Researcher: The target is NucA/NucB deoxyribonuclease domain-containing protein, from Streptomyces.
Target sequence: MRLPGFAPTFSLSHTDPKVNESATHIADAQRAITGHPGASTPLHRITDERTISKHRSAMCGRSHAPSGKDCDEYPFAATKEGGNPRRGSIRVISAGDNRTADALLGSCYKSQRVLNSDAYYVHIK
Starting binder, a 63-residue minibinder and the first reference: MLSSDEDKALARELLRKMREIKRSDLSIEEKLERLYRLFRSSPVPFDEAFDRRIKESIEALAQ

Co-folded model of the target and the binder:
């Protein structure tokens, strides 16, 4: 089914204090959402900023996070699978944690050469 | 886009190695695996247009 090297994996550690809230939210969401998106089935990156903004609004647009916190969403807004309230999860987490995880995801897209519409997996270790 | 002479040289070397794999007697599945591995390990800086071109070239083997 899957060939080695076809779809890369973005990994976060739930024991890394810099990203433990993001990693915990993703693990919980992967377990709770039908089809286990990113774990059992891949996510697909999108780069269109208008679509990403619509995904954020659909999930977190009515959420009020306190100062120092962000509304985090999974699947990520920058995916085809994001922006669907019936198949997604939101959680208020530390803004610093969220921003660190977002930066690591962006770095993964570059280092693993994940382009628009490309598939990838997410693994919490 | 790739802009420096060094980046262009790295891109040419990547393309050369890809041609060697494509011309080999390996199965299509083995060619695809080696091409994706070569591409992800390449020192060529990330560039959307170039990377898309490379991926399209690899995917063409699967048709």
């Amino acid at each position: 089914m899957r060939l080695p090297g076809f779809a890369p994996t973005f990994s976060l550690s739930h024991t890394d204090p810099k990203v433990n809230e993001s990693a915990t939210h993703i693990a919980d969401a992967q377990r709770a959402i039908t089809g286990h998106p990113g774990a059992s089935t891949p996510l697909h990156r999108i780069t269109d900023e208008r679509t990403i903004s619509k995904h954020r609004s659909a999930m977190c647009g009515r959420s009020h996070a306190p100062s120092g916190k962000d509304c985090d969403e999974y699947p990520f807004a920058a995916t085809k699978e994001g922006g669907n309230p019936r198949r997604g999860s939101i959680r208020v987490i530390s803004a610093g944690d969220n921003r660190t995880a977002d930066a690591l995801l962006g770095s993964c897209y570059k280092s693993q050469r994940v382009l628009n519409s490309d598939a990838y997996y997410v693994h919490i270790k | 886009m790739l802009s420096s002479d060094e980046d262009k040289a790295l891109a040419r070397e990547l393309l050369r190695k890809m041609r060697e794999i494509k011309r080999s007697d390996l199965s299509i599945e083995e060619k695809l695996e080696r091409l994706y591995r070569l591409f992800r390990s390449s020192p060529v800086p990330f560039d959307e247009a170039f990377d898309r071109r490379i991926k399209e070239s690899i995917e063409a083997l699967a048709q």
Every structure and binding effect we discuss is a computer prediction; none has been measured in a laboratory. The first variant carries E33->D and R52->K. Do these edits strengthen the predicted hold on the target?

Modeller: E33, on the binder's second helix, has no steady contact with the target. R52, on the third helix, just grazes the target's L115. No, predicted binding stays roughly where it was, so the reference stands. D33 now rests against the target's F6 and K52 still only grazes L115, while the binder's R40 loses a side-chain hydrogen bond to the backbone of Q112. Both edits preserve charge, which probably explains the small effect.

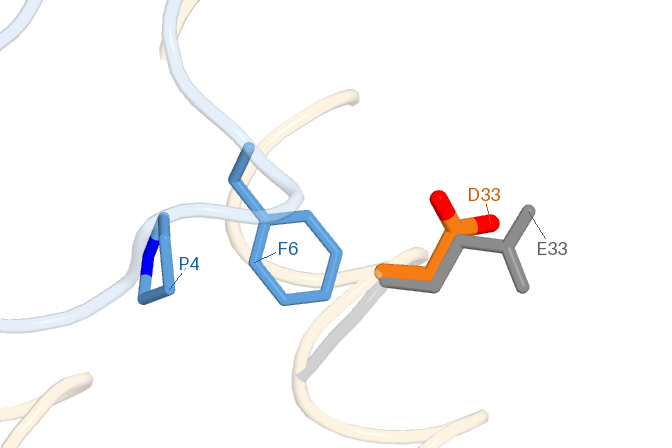
Close-up of E33->D near the target's P4 and F6, with the old side chain in gray, the new one in orange and the target's residues in blue. The close-ups each come from a single predicted structure, whose polar contacts are dashed; the text counts only contacts that most of the models share.

Researcher: Next is Y36->V, one edit on the same reference. Does this variant gain or lose predicted affinity?

Modeller: Y36 sits on the second helix with its aromatic ring against the target's F6. Neither; predicted affinity is conserved, and the reference keeps its tyrosine. V36 touches both L3 and F6, but the binder's L32 lets go of F6. Valine is smaller yet still hydrophobic, so it plausibly suits this greasy patch about as well as tyrosine does.

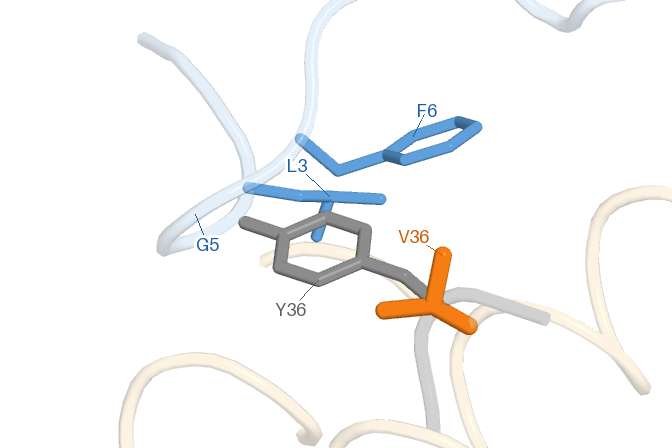
Close-up of Y36->V beside the target's L3, G5 and F6.

Researcher: Now F46->R together with D51->L. Is the pair tolerated without loss of predicted affinity?

Modeller: F46, in the loop between the second and third helices, lies over the target's K110 and L115. D51, on the third helix, forms a salt bridge with R113 and also packs against R113 and L115. No, affinity is predicted to be lost, and neither edit is kept. The model can't place the variant with confidence, so its new contacts are unknown. A likely reason is charge: R46 brings a positive group near K110, and L51 can't pair with R113. The two effects can't be separated here.

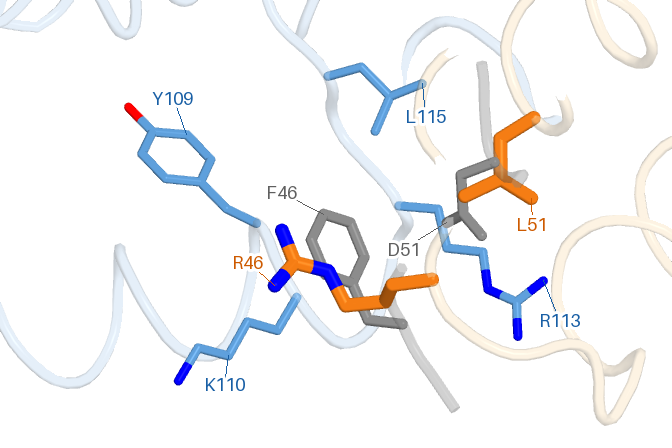
Close-up of D51->L and F46->R near the target's Y109, K110, R113 and L115.

Researcher: Then E48->I, alone. Is the binder predicted to become stickier?

Modeller: E48 is at the start of the third helix and makes only slight contact with the target's L115. No, it is predicted to be less sticky, so glutamate stays. No reliable placement emerges for I48. The old contact is too slight to explain the loss; all it shows is that a greasier side chain near L115 isn't automatically a gain.

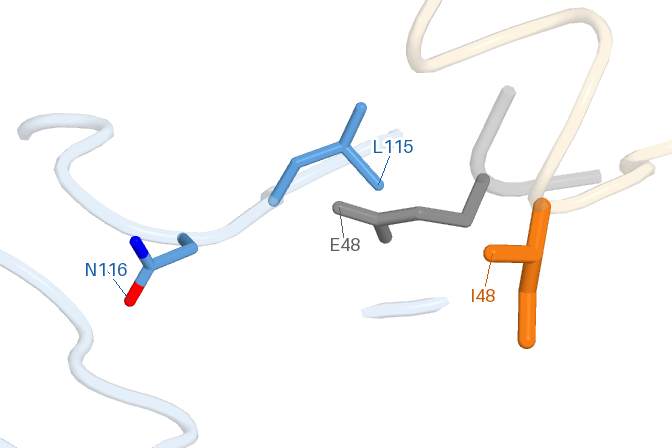
Close-up of E48->I beside the target's L115 and N116.

Researcher: The next variant pairs F39->L with K55->F. Might it be expected to bind more poorly?

Modeller: F39, on the second helix, packs against the target's R113 and makes a backbone hydrogen bond to it. K55, on the third helix, is busier: its side chain hydrogen-bonds to the backbone of R113, forms a salt bridge with D118, and packs on R113 and L115. No; binding is predicted to be far better, and both edits enter the reference. L39 now only skims R113, while F55 packs on R2, R113 and L115. Y36 gains contact with R2 and a side-chain hydrogen bond to the backbone of L3. R40 swaps its hydrogen bonds to the backbones of F6 and Q112, and its packing on P8, for packing on Q112. Hydrophobic contact at 55 may outweigh the lost polar links, but the pair shares the credit for now.

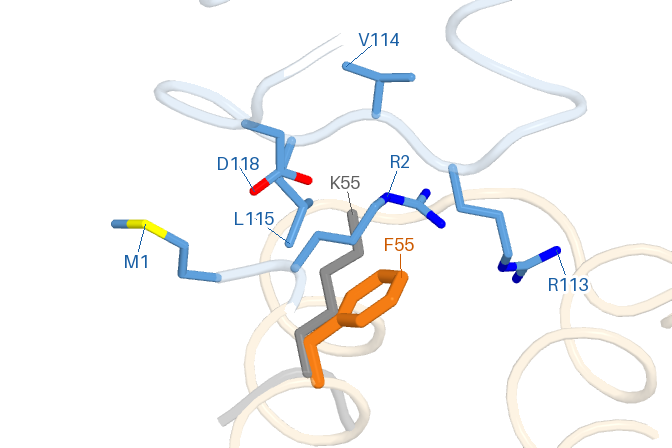
Close-up of K55->F near the target's M1, R2, R113, V114, L115 and D118.

Researcher: What if position 39 goes back, with L39->F on the new reference? Does that strengthen predicted binding?

Modeller: L39 barely meets the target's R113. No, predicted binding gets much weaker, so leucine stays. Oddly, F39 recovers its packing and backbone hydrogen bond to R113, R40 regains a side-chain hydrogen bond to the backbone of F6, and S42 gains a backbone hydrogen bond to R113. Against that, P45 loses its backbone hydrogen bond to R113 and F46 loses Y109. These contacts don't explain so large a drop. The variant does show that, with F55 present, leucine is much preferred at 39, perhaps because it is less bulky.

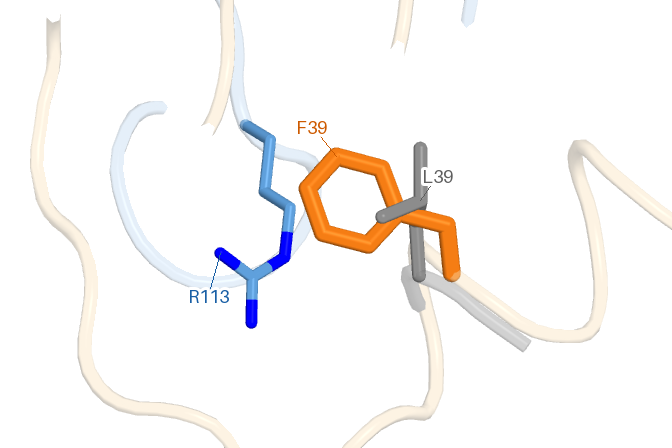
Close-up of L39->F beside the target's R113.

Researcher: E59->L is a single edit. Does it gain or lose predicted affinity?

Modeller: E59 lies toward the end of the third helix, against the target's L3. It loses affinity in the prediction, and the reference keeps glutamate. L59 still packs on L3, but elsewhere R40 loses Q112 and F46 loses Y109. Those distant losses may contribute. The local contact hardly changes, so it gives no clear reason.

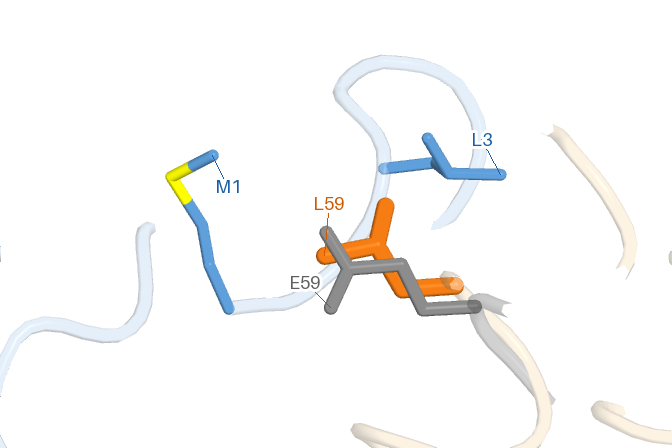
Close-up of E59->L beside the target's M1 and L3.

Researcher: Now E29->F with V44->Q. Is that tolerated without predicted loss of affinity?

Modeller: E29, on the second helix, has no steady target contact. V44, in the loop, gives a backbone hydrogen bond to the target's R113. No, a large loss of affinity is predicted, and both edits are dropped. The variant's interface can't be modelled with confidence. Glutamine could in principle make the same backbone bond, so the contacts don't say why the pair fails or which edit matters more.

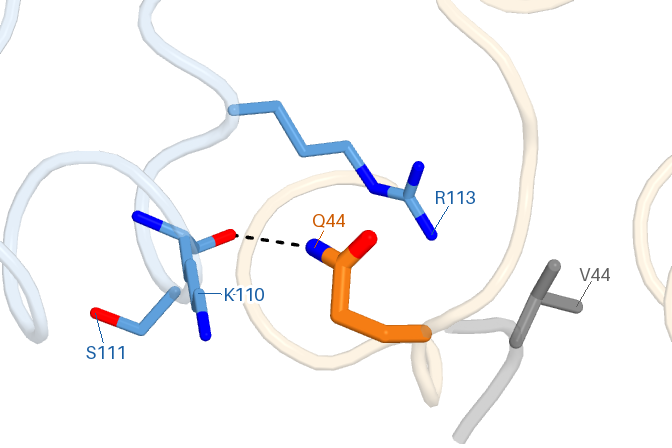
Close-up of V44->Q near the target's K110, S111 and R113.

Researcher: Next, F46->Q and F55->E. Is the binder predicted to be stickier?

Modeller: In the reference, F46 spreads over the target's Y109, K110, R113, V114 and L115, and F55 packs on R2, R113 and L115. No, it is predicted to be far less sticky; both phenylalanines stay. The new side chains have no dependable position. Both edits replace a hydrophobic ring with a polar or charged group, which probably costs contact with L115. How the loss divides between them is unknown.

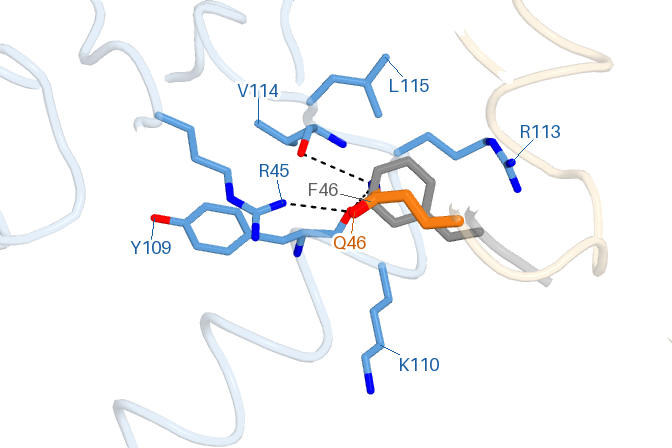
Close-up of F46->Q near the target's R45, Y109, K110, R113, V114 and L115.

Researcher: Then E33->I with Y36->V, a change already seen alone on the starting design. Might this variant be expected to bind more poorly?

Modeller: E33 only brushes the target's F6. Y36 packs on R2, L3 and F6, and its side chain hydrogen-bonds to the backbone of L3. No; it is predicted to bind better, and both edits join the reference. I33 packs on F6, and V36 on M1 and F6. L39 gains packing and a backbone hydrogen bond to R113, and R40 regains its side-chain bond to the backbone of F6. The costs are L32's contact with L3, P45's backbone bond to R113 and F55's contact with R2. Added hydrophobic contact with F6 is a plausible reason, though the gain belongs to the pair.

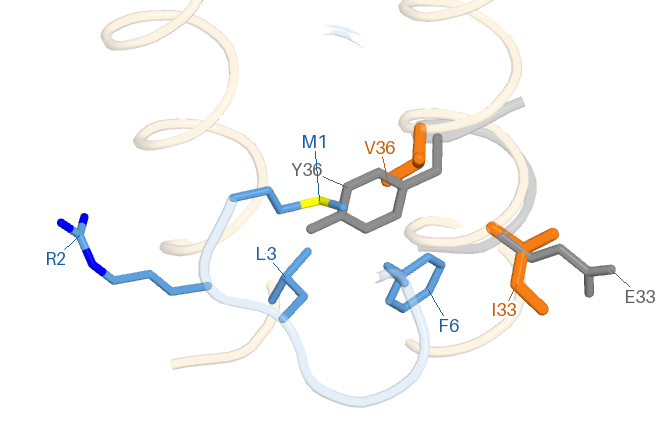
Close-up of Y36->V and E33->I near the target's M1, R2, L3 and F6.

Researcher: On that reference, F55->L alone. Does it strengthen predicted binding?

Modeller: F55 packs on the target's M1, R113 and L115. Yes, it is predicted to strengthen binding, and L55 is carried forward. Leucine keeps M1 and L115 but gives up R113. With fewer contacts listed, the likeliest reason is size: a smaller hydrophobic side chain may fit better between M1 and L115.

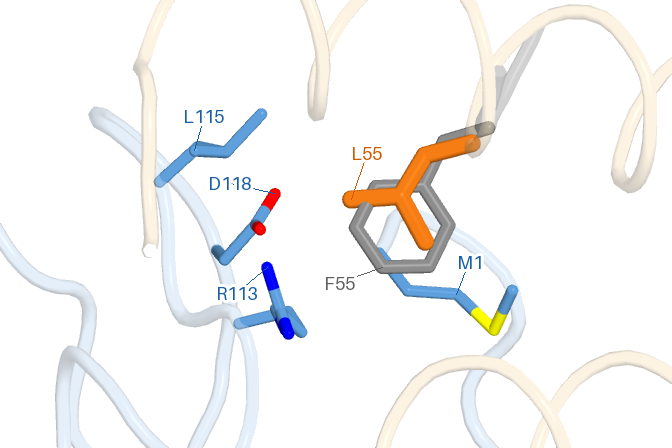
Close-up of F55->L near the target's M1, R113, L115 and D118.

Researcher: Next come L39->K and E48->F. Does this variant gain or lose predicted affinity?

Modeller: L39 packs on the target's R113, while E48 lightly touches L115 and N116. It loses a great deal of affinity in the prediction, so neither edit is adopted. No trustworthy arrangement of the new side chains is available. K39 would put a positive charge near R113, and repulsion may contribute, but F48 could share the blame.

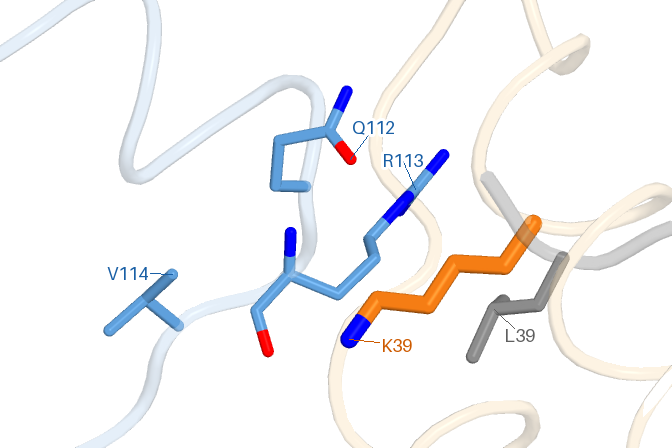
Close-up of L39->K, laid onto the earlier design's pose, near the target's Q112, R113 and V114.

Researcher: Now V44->D with E56->K. Is the pair tolerated without predicted loss of affinity?

Modeller: V44 offers the target's R113 a backbone hydrogen bond, and E56, on the third helix, has no steady contact. No, affinity is predicted to fall sharply, and the reference is unchanged. The model is unsure where the variant sits. An aspartate near R113 might look attractive on charge alone, so the contacts leave this result unexplained.

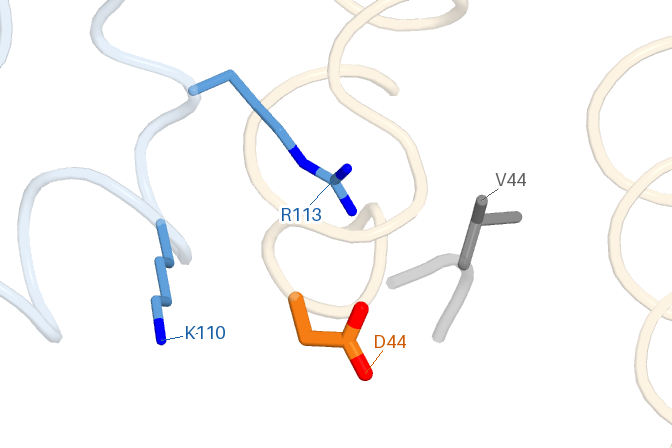
Close-up of V44->D, laid onto the earlier design's pose, beside the target's K110 and R113.

Researcher: E48->L and D51->S come together next. Is the result predicted to be stickier?

Modeller: E48 has its light touch on the target's L115 and N116, and D51 packs on R113 and holds it in a salt bridge. No, much less sticky, by prediction; both acidic residues stay. The new contacts can't be read with confidence. Serine has no charge to pair with R113, which probably hurts, though L48 may add to the loss.

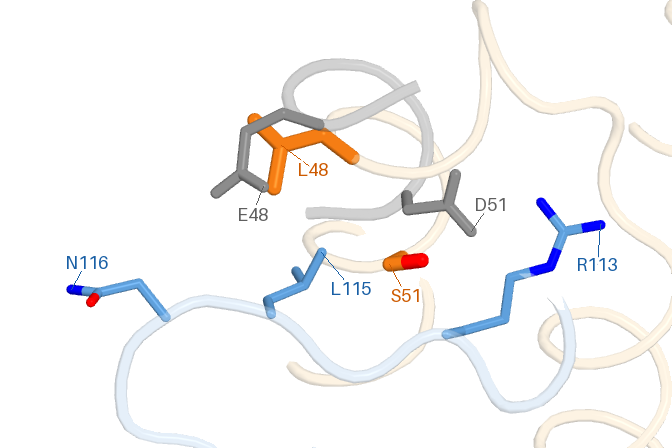
Close-up of D51->S and E48->L, laid onto the earlier design's pose, near the target's R113, L115 and N116.

Researcher: What about R40->K with E59->L? Might this variant be expected to bind more poorly?

Modeller: R40's side chain hydrogen-bonds to the backbones of the target's F6 and Q112 and packs on P8 and Q112. In this reference, E59 packs on R2 and L3, and also makes a salt bridge with R2 and a side-chain hydrogen bond to its backbone. Yes, much poorer binding is predicted, and neither edit is kept. The variant has no clear predicted seat on the target. L59 can't pair with R2, a likely part of the loss. K40 keeps the positive charge, and its own effect is unresolved.

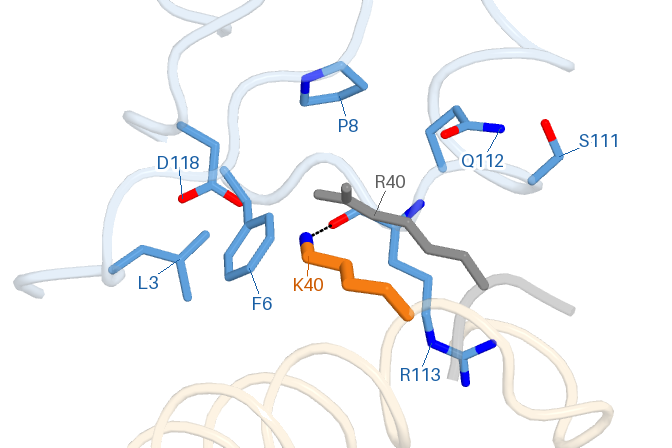
Close-up of R40->K near the target's L3, F6, P8, S111, Q112, R113 and D118.

Researcher: Then V36->Y and L39->F, both returning to starting residues. Do they strengthen predicted binding?

Modeller: V36 packs on the target's M1 and F6, and L39 on R113. No, predicted binding becomes much weaker, so valine and leucine remain. The variant's contacts are too uncertain to interpret. Both edits add a bulky ring, which may crowd the site. L39->F was also harmful alone on an earlier reference, so this result can't be pinned on Y36.

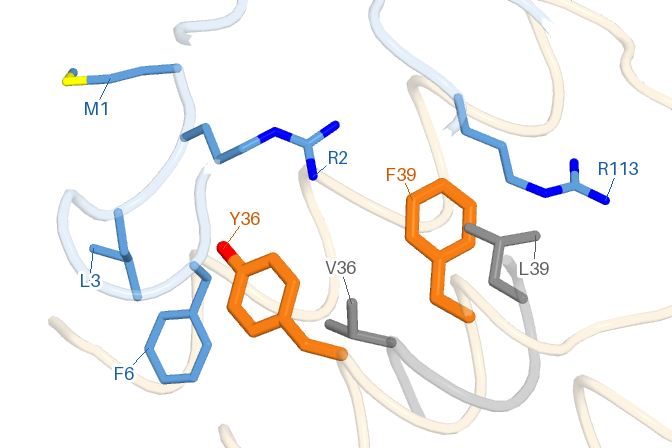
Close-up of V36->Y and L39->F near the target's M1, R2, L3, F6 and R113.

Researcher: Next, I58->Y with A62->E. Does the variant gain or lose predicted affinity?

Modeller: Both residues are on the third helix: I58 packs on the target's M1, and A62 just reaches L3. It loses affinity heavily in the prediction, and both edits are left out. No confident contacts replace the old ones. A bulkier Y58 and a charged E62 may both suit these hydrophobic neighbours poorly, but their shares are unknown.

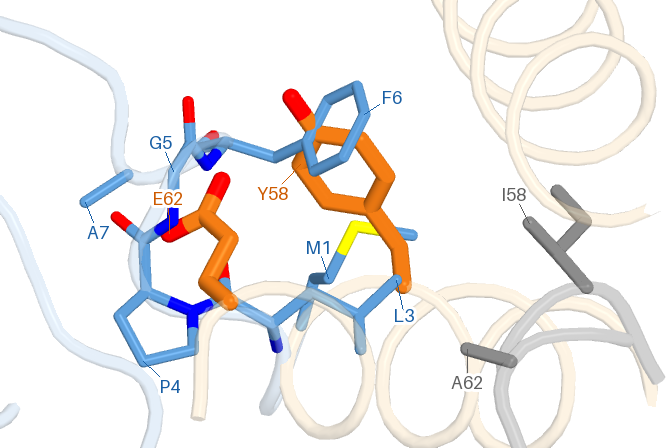
Close-up of A62->E and I58->Y, laid onto the earlier design's pose, near the target's M1, L3, P4, G5, F6 and A7.

Researcher: And L32->Y with E59->R? Is that tolerated without predicted loss of affinity?

Modeller: L32, on the second helix, packs on the target's L3 and F6, while E59 keeps its salt bridge and hydrogen bond to R2. No, a large loss is predicted, and the reference keeps both residues. The variant settles into no convincing pose. R59 would face R2 with like charge, so repulsion is a reasonable suspect; Y32's part is unclear.

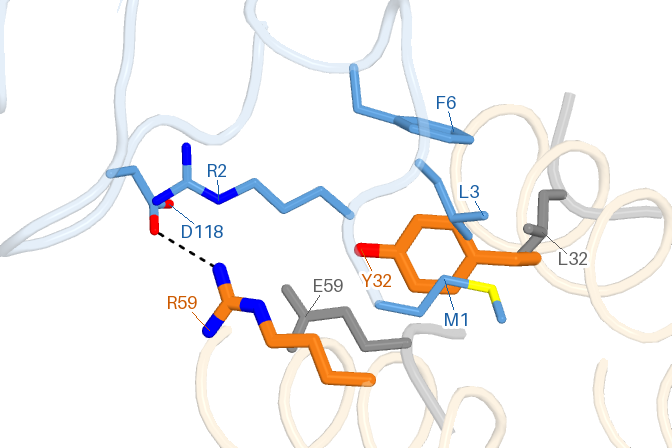
Close-up of E59->R and L32->Y near the target's M1, R2, L3, F6 and D118.

Researcher: Which design comes out best overall?

Modeller: The reference that took on F55->L. It differs from the start by E33->I, Y36->V, F39->L and K55->L, and its predicted binding is far better than the start's.
Final binder sequence: MLSSDEDKALARELLRKMREIKRSDLSIEEKLIRLVRLLRSSPVPFDEAFDRRILESIEALAQ

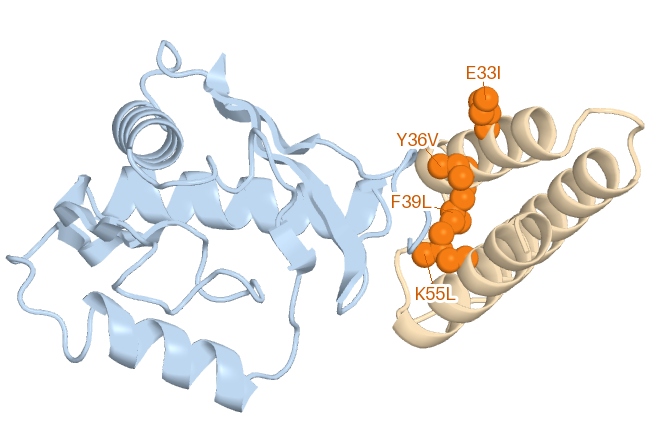
The whole final complex, with the target in pale blue, the binder in pale orange and the side chains that differ from the start as orange spheres.

Researcher: So what does this target want from a binder?

Modeller: The predictions favor compact hydrophobic side chains against the target's M1, L3, F6 and L115. In the binder, L32, I33, V36, L55 and I58 fill that role. Leucine beats phenylalanine at 55 in a direct comparison. I33 and V36 earn their gain together; V36 alone is neutral on the starting design. At 39, beside R113, leucine is clearly preferred to phenylalanine once 55 is hydrophobic. Lysine there also looks poor, though it is tested only alongside E48->F.

Charge matters at the edges. D51 pairs with the target's R113 and E59 with R2, so acidic residues suit both places. Replacing E59 with leucine alone weakens predicted binding; the losses at 51 always involve a second edit. R40 reaches the backbones of F6 and Q112, and is best kept, although lysine there is never isolated. F46 covers K110, R113 and L115, and both polar replacements fail in company with other edits. S42 and V44 hold R113 through their backbones, so that loop is best left alone, with the same doubt about V44's substitutes.

What to avoid: positive charge facing R2 or R113, bulky rings at 39, and the assumption that more grease always helps. E48 shows the last point, since isoleucine there is predicted to weaken binding by itself. Nor is a longer list of contacts a reliable guide: L39->F gains contacts with R113 and is still predicted to do much worse.